# Nanobody recognition of the toxin RelE

The target was the addiction module toxin RelE from Campylobacterales, possibly a single domain of the full protein. The binding site combined a helical surface with the strand at the target's N terminus.

Target sequence: MQVKFDVKYERSKKKIAKRIDSDKIKQTEALFLHDPSHPKLEVKPIICRRDKNKKSIRVLGNDGFRILISVRGDMTYFQDIMDHDKYDRLTKDC

The starting binder was a nanobody of 119 residues: EVQLVESGGGLVQPGGSLTLSCAASGFTFSDFWMAWYRQAPGKKRELVAGILPDGIALYMDSVKGRFTISRDNAKNSVYLQMNSLRAEDTAVYYCAALNLENGILIQYWGQGTLVTVSS

Folding the sequences together gives this model.
């Protein structure tokens, strides 16, 4: 498995880390690397015309926050992290 | 040459305690997430606990409150303190090391140490 953390994801992480415990973000990333389908991640597919491989995962201990990822073959892109309100708006416009 | 060498496995009664150790060599230990996995007979290998380079730990629900993972970067070692052991904890326990190098997932495995919890 190959992983890329997008510049947008890194910027969003810094902003979200002011609102939630950043250790939970690290734990979520690590759990994904160990088992991308682990039940605690609550993986959800996103129906997106521009990116058919888009999914989201739950930030551990923070039900109001999700990480957006795209899986294309052997590559996984961490694309963004956001609260529930922004997630709902994004998934409507996707 | 990368080596992960587990030790401390054995036979213990239910309710007992055991400490597993894993000595690492051949890679930059302080950069790696270290973890313990276990495999019971007839079951798939499962994550038990993990610990990030900075000491942040993650525990699976089945062991939370009973097991403690720790690391000593100076000794290139990771430990699993197992308390209140139950029959379902019987398994071969594997030390694992995980990191991303240039976006590539690198994973190393030990040979395992057997833990038997029996009356």
């Amino acid at each position: 498995m190959q992983v890329k953390f997008d510049v947008k994801y890194e910027r969003s992480k810094k902003k979200i880390a002011k609102r939630i415990d950043s250790d939970k973000i690290k734990q979520t990333e690590a759990l994904f690397l160990h088992d991308p389908s682990h039940p605690k991640l609550e993986v959800k597919p996103i129906i997106c015309r521009r990116d058919k491989n888009k999914k989201s995962i739950r930030v551990l201990g923070n039900d109001g926050f999700r990480i957006l990822i795209s899986v294309r073959g052997d590559m996984t892109y961490f694309q963004d992290i956001m609260d529930h309100d922004k997630y709902d708006r994004l998934t409507k416009d996707c | 040459e990368v080596q992960l060498v587990e030790s401390g496995g054995g036979l213990v009664q239910p309710g007992g305690s055991l400490t597993l150790s894993c000595a690492a060599s051949g890679f930059t230990f302080s950069d790696f997430w270290m973890a313990w996995y276990r495999q019971a007979p007839g079951k798939k290998r499962e994550l038990v606990a993990g610990i990030l380079p900075d000491g942040i730990a993650l525990y699976m629900d089945s062991v939370k409150g009973r097991f403690t993972i720790s690391r000593d970067n100076a000794k290139n070692s990771v430990y699993l303190q197992m308390n209140s052991l139950r029959a379902e904890d019987t398994a071969v326990y594997y030390c694992a090391a995980l990191n991303l190098e240039n976006g590539i997932l690198i994973q190393y495995w030990g040979q395992g140490t057997l833990v038997t919890v029996s009356s």

All structures and outcomes here were computed, so the rankings reflect predicted interface quality and not measured affinity. Residues are numbered sequentially along each chain, without an antibody numbering scheme.

In the starting model, the binder's CDR2 lay against target D23, K26, Q27 and L31, with binder D54 forming a salt bridge to K26. Binder W33, Y37, L47 and L98 surrounded target H34, to which Y37 made a hydrogen bond. CDR3 paired its backbone with target M1 and V3, while framework residues M60 and D61 reached target H38 and K40, respectively. Each variant was made from the best design so far, initially this one.

Variant 1. The mutation A35H, in CDR1, ranked far worse than the starting design. Alanine had only grazed target H34, whereas histidine pressed against it, and binder W33 lost its own contact with H34. The larger side chain probably crowded an already enclosed target residue.

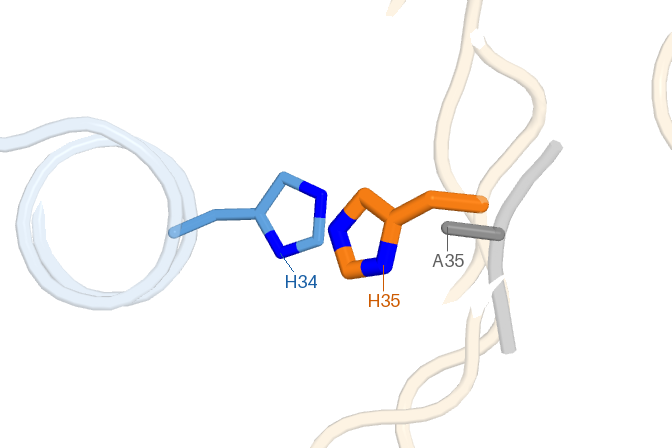
A35H beside target H34, with the old side chain in gray, the new one in orange and the target in blue. The close-ups each come from a single predicted structure, whose polar contacts are dashed; a bond that most other predictions lack is treated as absent in the text.

Variant 2. L52H, in CDR2, left the ranking about the same and was not kept. Histidine lay against target K26 as leucine had, and added a hydrogen bond to its backbone. That bond may have merely repaid the cost of removing water from a polar ring.

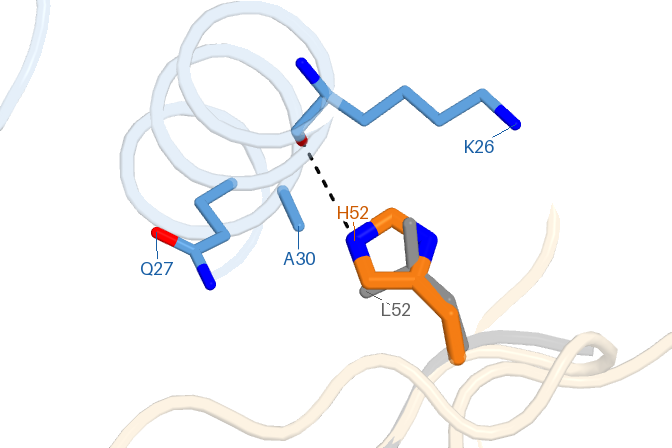
L52H with target K26, Q27 and A30.

Variant 3. With G103T, in CDR3, the design ranked about level, and glycine stayed. Threonine preserved the main-chain hydrogen bond with target V3, made a hydrogen bond to target Q2 and touched target V3 and M75. There was evidently room for a small side chain, but filling it brought no predicted benefit.

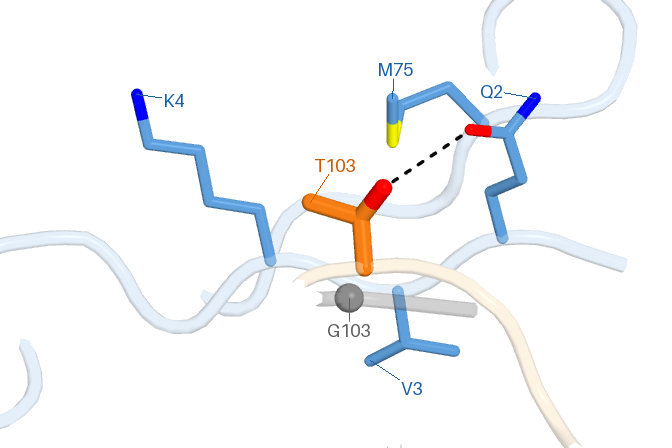
G103T with target Q2, V3, K4 and M75.

Variant 4. The CDR2 mutation I56T ranked worse. Isoleucine had rested on target D23 and Q27; threonine hydrogen-bonded to D23 and, through its backbone, to Q27. Binder L52 gained contact with Q27, but the salt bridge from binder D54 to target K26 disappeared, as did the contact of binder L58 with target L31. The new polar bonds may have shifted the loop at its neighbors' expense.

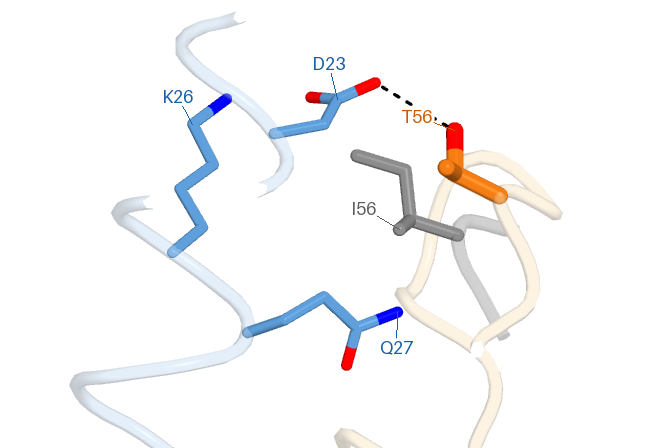
I56T with target D23, K26 and Q27.

Variant 5. L100W, in CDR3, was expected to hurt greatly. Leucine had fitted against a hydrophobic patch of target V3, F5 and L33. Tryptophan exchanged V3 for target A30, while binder L105 lost its backbone bond to target M1 and binder L47 left target H34. The indole was probably too bulky to sit there without disturbing the backbone pairing.

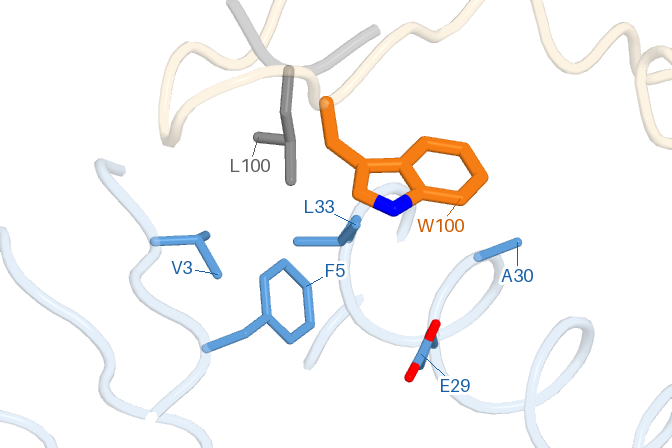
L100W with target V3, F5, E29, A30 and L33.

Variant 6. F32Y, in CDR1, made little difference to the ranking and was not carried forward. Neither ring had a persistent contact with the target, so the added hydroxyl presumably had no partner there.

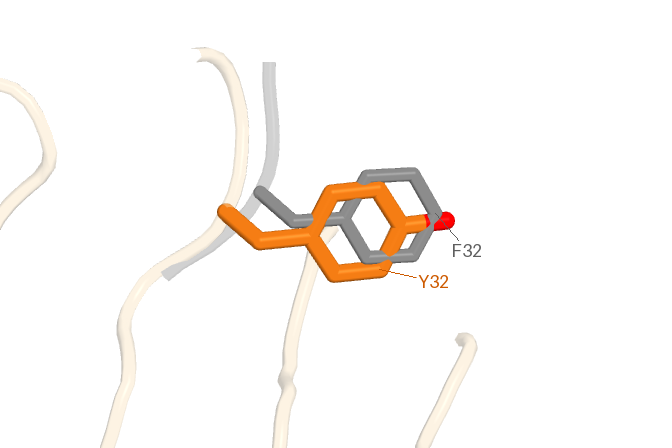
F32Y, with no target residue near enough to be drawn.

Variant 7. The CDR3 variant L98T ranked about the same, so leucine was retained. Threonine still touched target L33 and H34 and added a hydrogen bond to H34, while binder L47 lost contact with that histidine. The gain and loss may have offset each other.

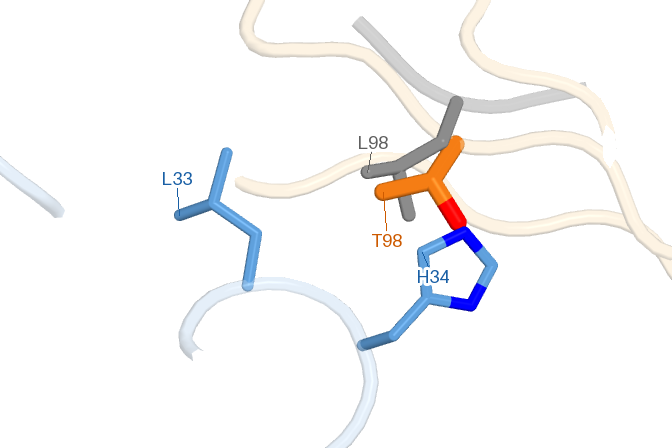
L98T with target L33 and H34.

Variant 8. A35L ranked far worse. Like histidine before it, leucine turned a marginal contact with target H34 into a close one, this time with no loss elsewhere. That polar and nonpolar replacements both fared badly suggested that size was the difficulty.

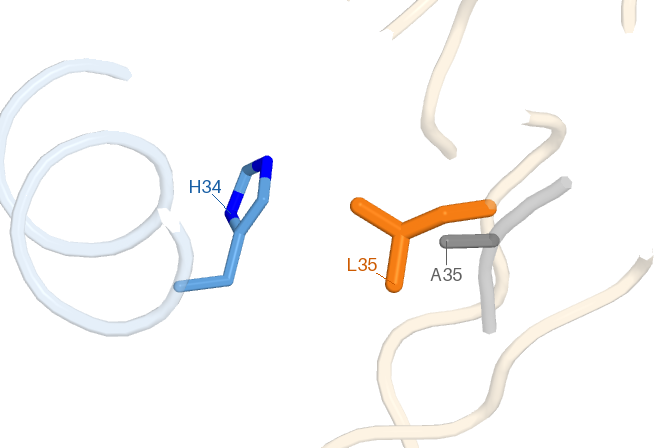
A35L beside target H34.

Variant 9. G103P was expected to hurt severely. Glycine had made a main-chain hydrogen bond with target V3, but the variant could not be placed reliably on the target, leaving its contacts unknown. Proline lacks an amide hydrogen and restricts the backbone, either of which could have disrupted the pairing that threonine preserved.

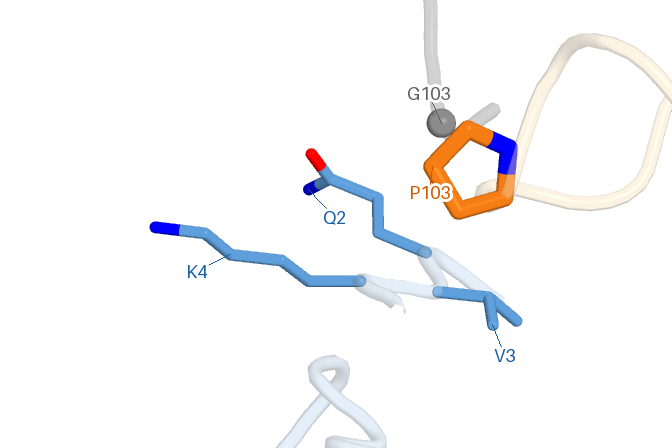
G103P laid onto the earlier design's pose, with target Q2, V3 and K4.

Variant 10. L58V, in CDR2, ranked far worse. Leucine had reached target L31 and L60, whereas valine touched target Q27 instead, and binder A57 lost its backbone hydrogen bond to Q27. A shorter side chain branching close to the backbone probably changed how this segment sat on the helix.

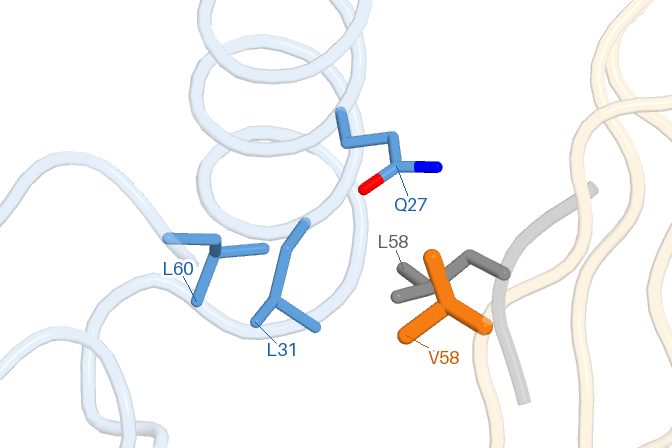
L58V with target Q27, L31 and L60.

Variant 11. With L52Y the design ranked far worse. Tyrosine lay against target K26 just as leucine had. Binder L47 lost contact with target H34, but the same loss had carried no net penalty in L98T. The contacts did not explain the result, though tyrosine may have exceeded a space that accepted histidine.

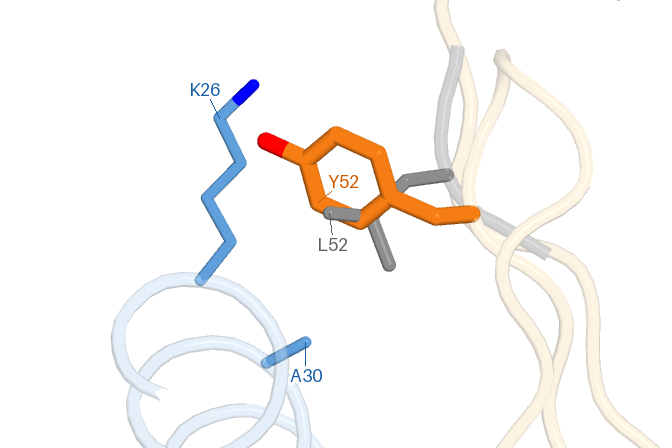
L52Y with target K26 and A30.

Variant 12. L100F was expected to hurt greatly. No dependable model of the complex emerged, so the fate of leucine's contacts with target V3, F5 and L33 was uncertain. Together with L100W, the result suggested that this patch accommodated aromatic rings poorly.

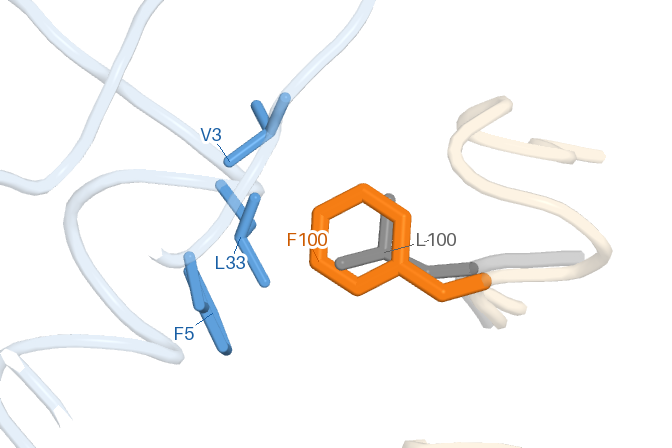
L100F with target V3, F5 and L33.

Variant 13. Q107R, in CDR3, ranked better and became the best design so far. Glutamine had made no lasting contact with the target, while arginine hydrogen-bonded to the backbone of target L33 and H34. Carbonyl groups near the end of a helix often lack partners, and a long, positively charged donor was probably well suited to reach them.

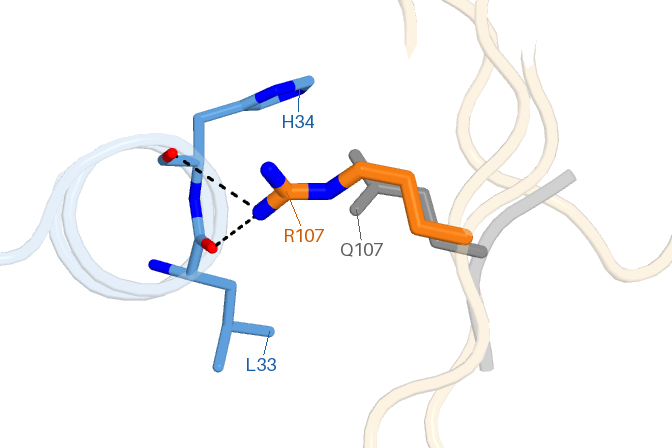
Q107R with target L33 and H34.

Variant 14. A57T, made in CDR2 of the design carrying Q107R, ranked about the same and was not adopted. Both residues bonded to target Q27 through their backbone, an interaction apparently indifferent to this change of side chain.

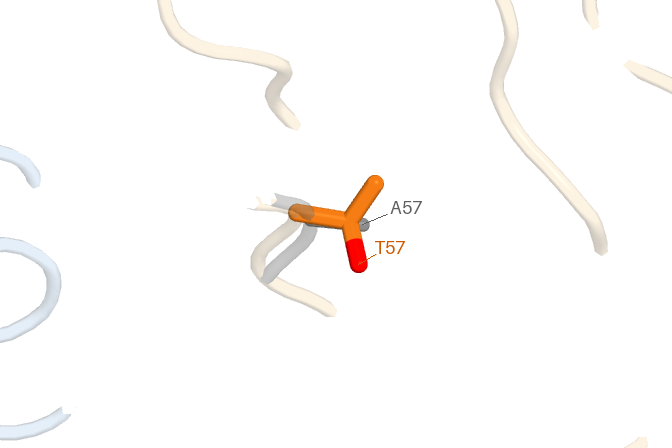
A57T, shown without any target residue.

Variant 15. L100M ranked far worse than the Q107R design. Methionine touched target V3, F5 and L33, as leucine did, although binder L105 no longer rested against target M1. So modest a change in contacts hardly explained so large a drop. Leucine's branched shape may have fitted the patch better than a flexible, unbranched chain.

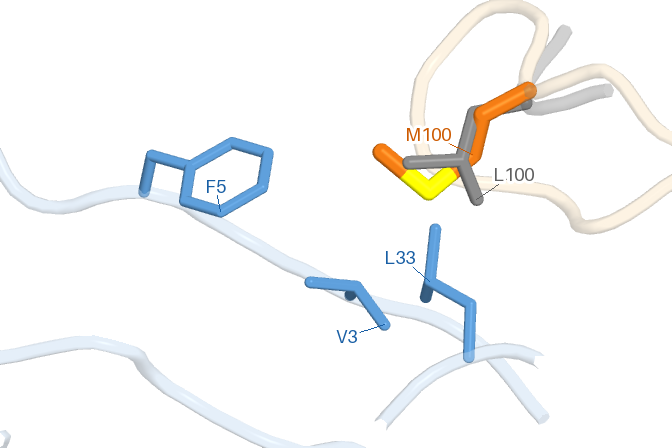
L100M with target V3, F5 and L33.

Variant 16. I56V was expected neither to help nor to hurt, and isoleucine stayed. Valine kept the contacts with target D23 and Q27. Since valine and threonine have nearly the same shape, the earlier penalty for I56T probably arose from the hydroxyl more than from lost bulk.

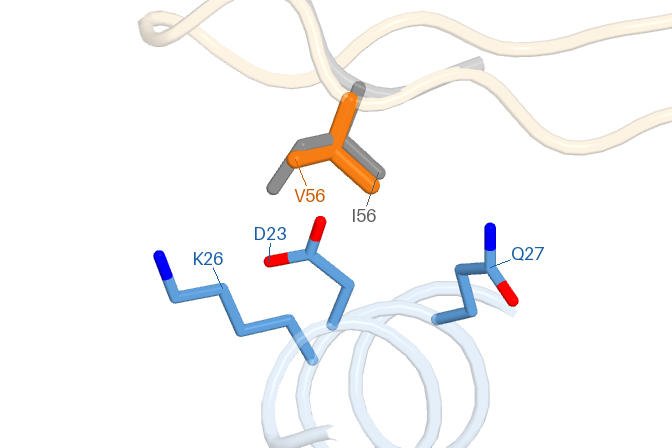
I56V with target D23, K26 and Q27.

Variant 17. L98Q ranked worse. Glutamine stayed against target L33 but traded leucine's packing on target H34 for hydrogen bonds to the backbone of target A30 and H34. Binder L58 and M60 gained contacts with target L60 and K40, respectively, while binder D54 came near the similarly charged target D23. Repulsion and the burial of an amide may have outweighed the gains.

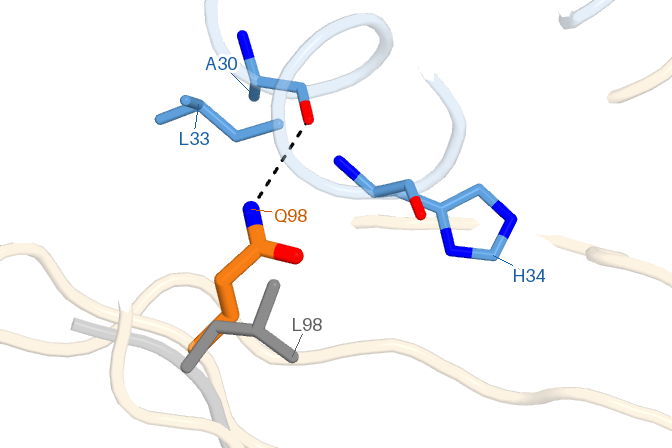
L98Q with target A30, L33 and H34.

Variant 18. W33N, in CDR1, was expected to help and was kept alongside Q107R. Tryptophan had lain against target A30 and H34, whereas asparagine only brushed A30. Elsewhere, binder L52 gained contact with target A30, binder M60 with target K40, and binder L105 with target L33. Removing the large ring may have let the rest of the surface settle closer.

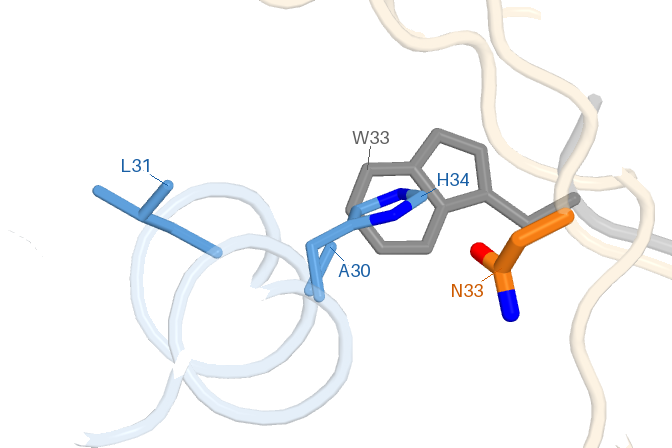
W33N with target A30, L31 and H34.

The best design overall carried W33N and Q107R. It ranked far better than the start, and its interface was predicted with confidence.

Final sequence: EVQLVESGGGLVQPGGSLTLSCAASGFTFSDFNMAWYRQAPGKKRELVAGILPDGIALYMDSVKGRFTISRDNAKNSVYLQMNSLRAEDTAVYYCAALNLENGILIRYWGQGTLVTVSS

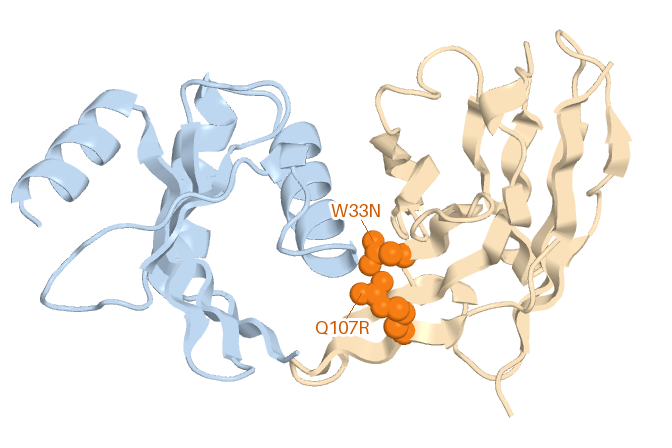
The final complex, with the target in pale blue, the binder in pale orange and the side chains changed by W33N and Q107R as orange spheres.

At the target's N-terminal strand, the predictions favored backbone pairing through binder positions 103 and 105, with leucine at 100 against target V3, F5 and L33. Glycine or threonine served at 103. Proline there was strongly disfavored, as were tryptophan, phenylalanine and methionine at 100, so hydrophobicity alone was not enough.

Around target H34, the favored binder retained Y37 and L47, neither of which was varied, and kept a small alanine at 35. It had leucine at 98, where threonine was tolerated but glutamine was not. The predicted gains came from arginine at 107, reaching the target backbone, and from asparagine in place of the bulky tryptophan at 33.

Along the helix, the predictions favored leucine over valine at binder position 58, a nonpolar isoleucine or valine at 56, and leucine or histidine over tyrosine at 52. The salt bridges from binder D54 and D61 to target K26 and K40 remained in the final model, though they were not tested directly. Overall, the predictions argued against adding bulk at closely fitted positions or replacing nonpolar contacts merely to gain a hydrogen bond.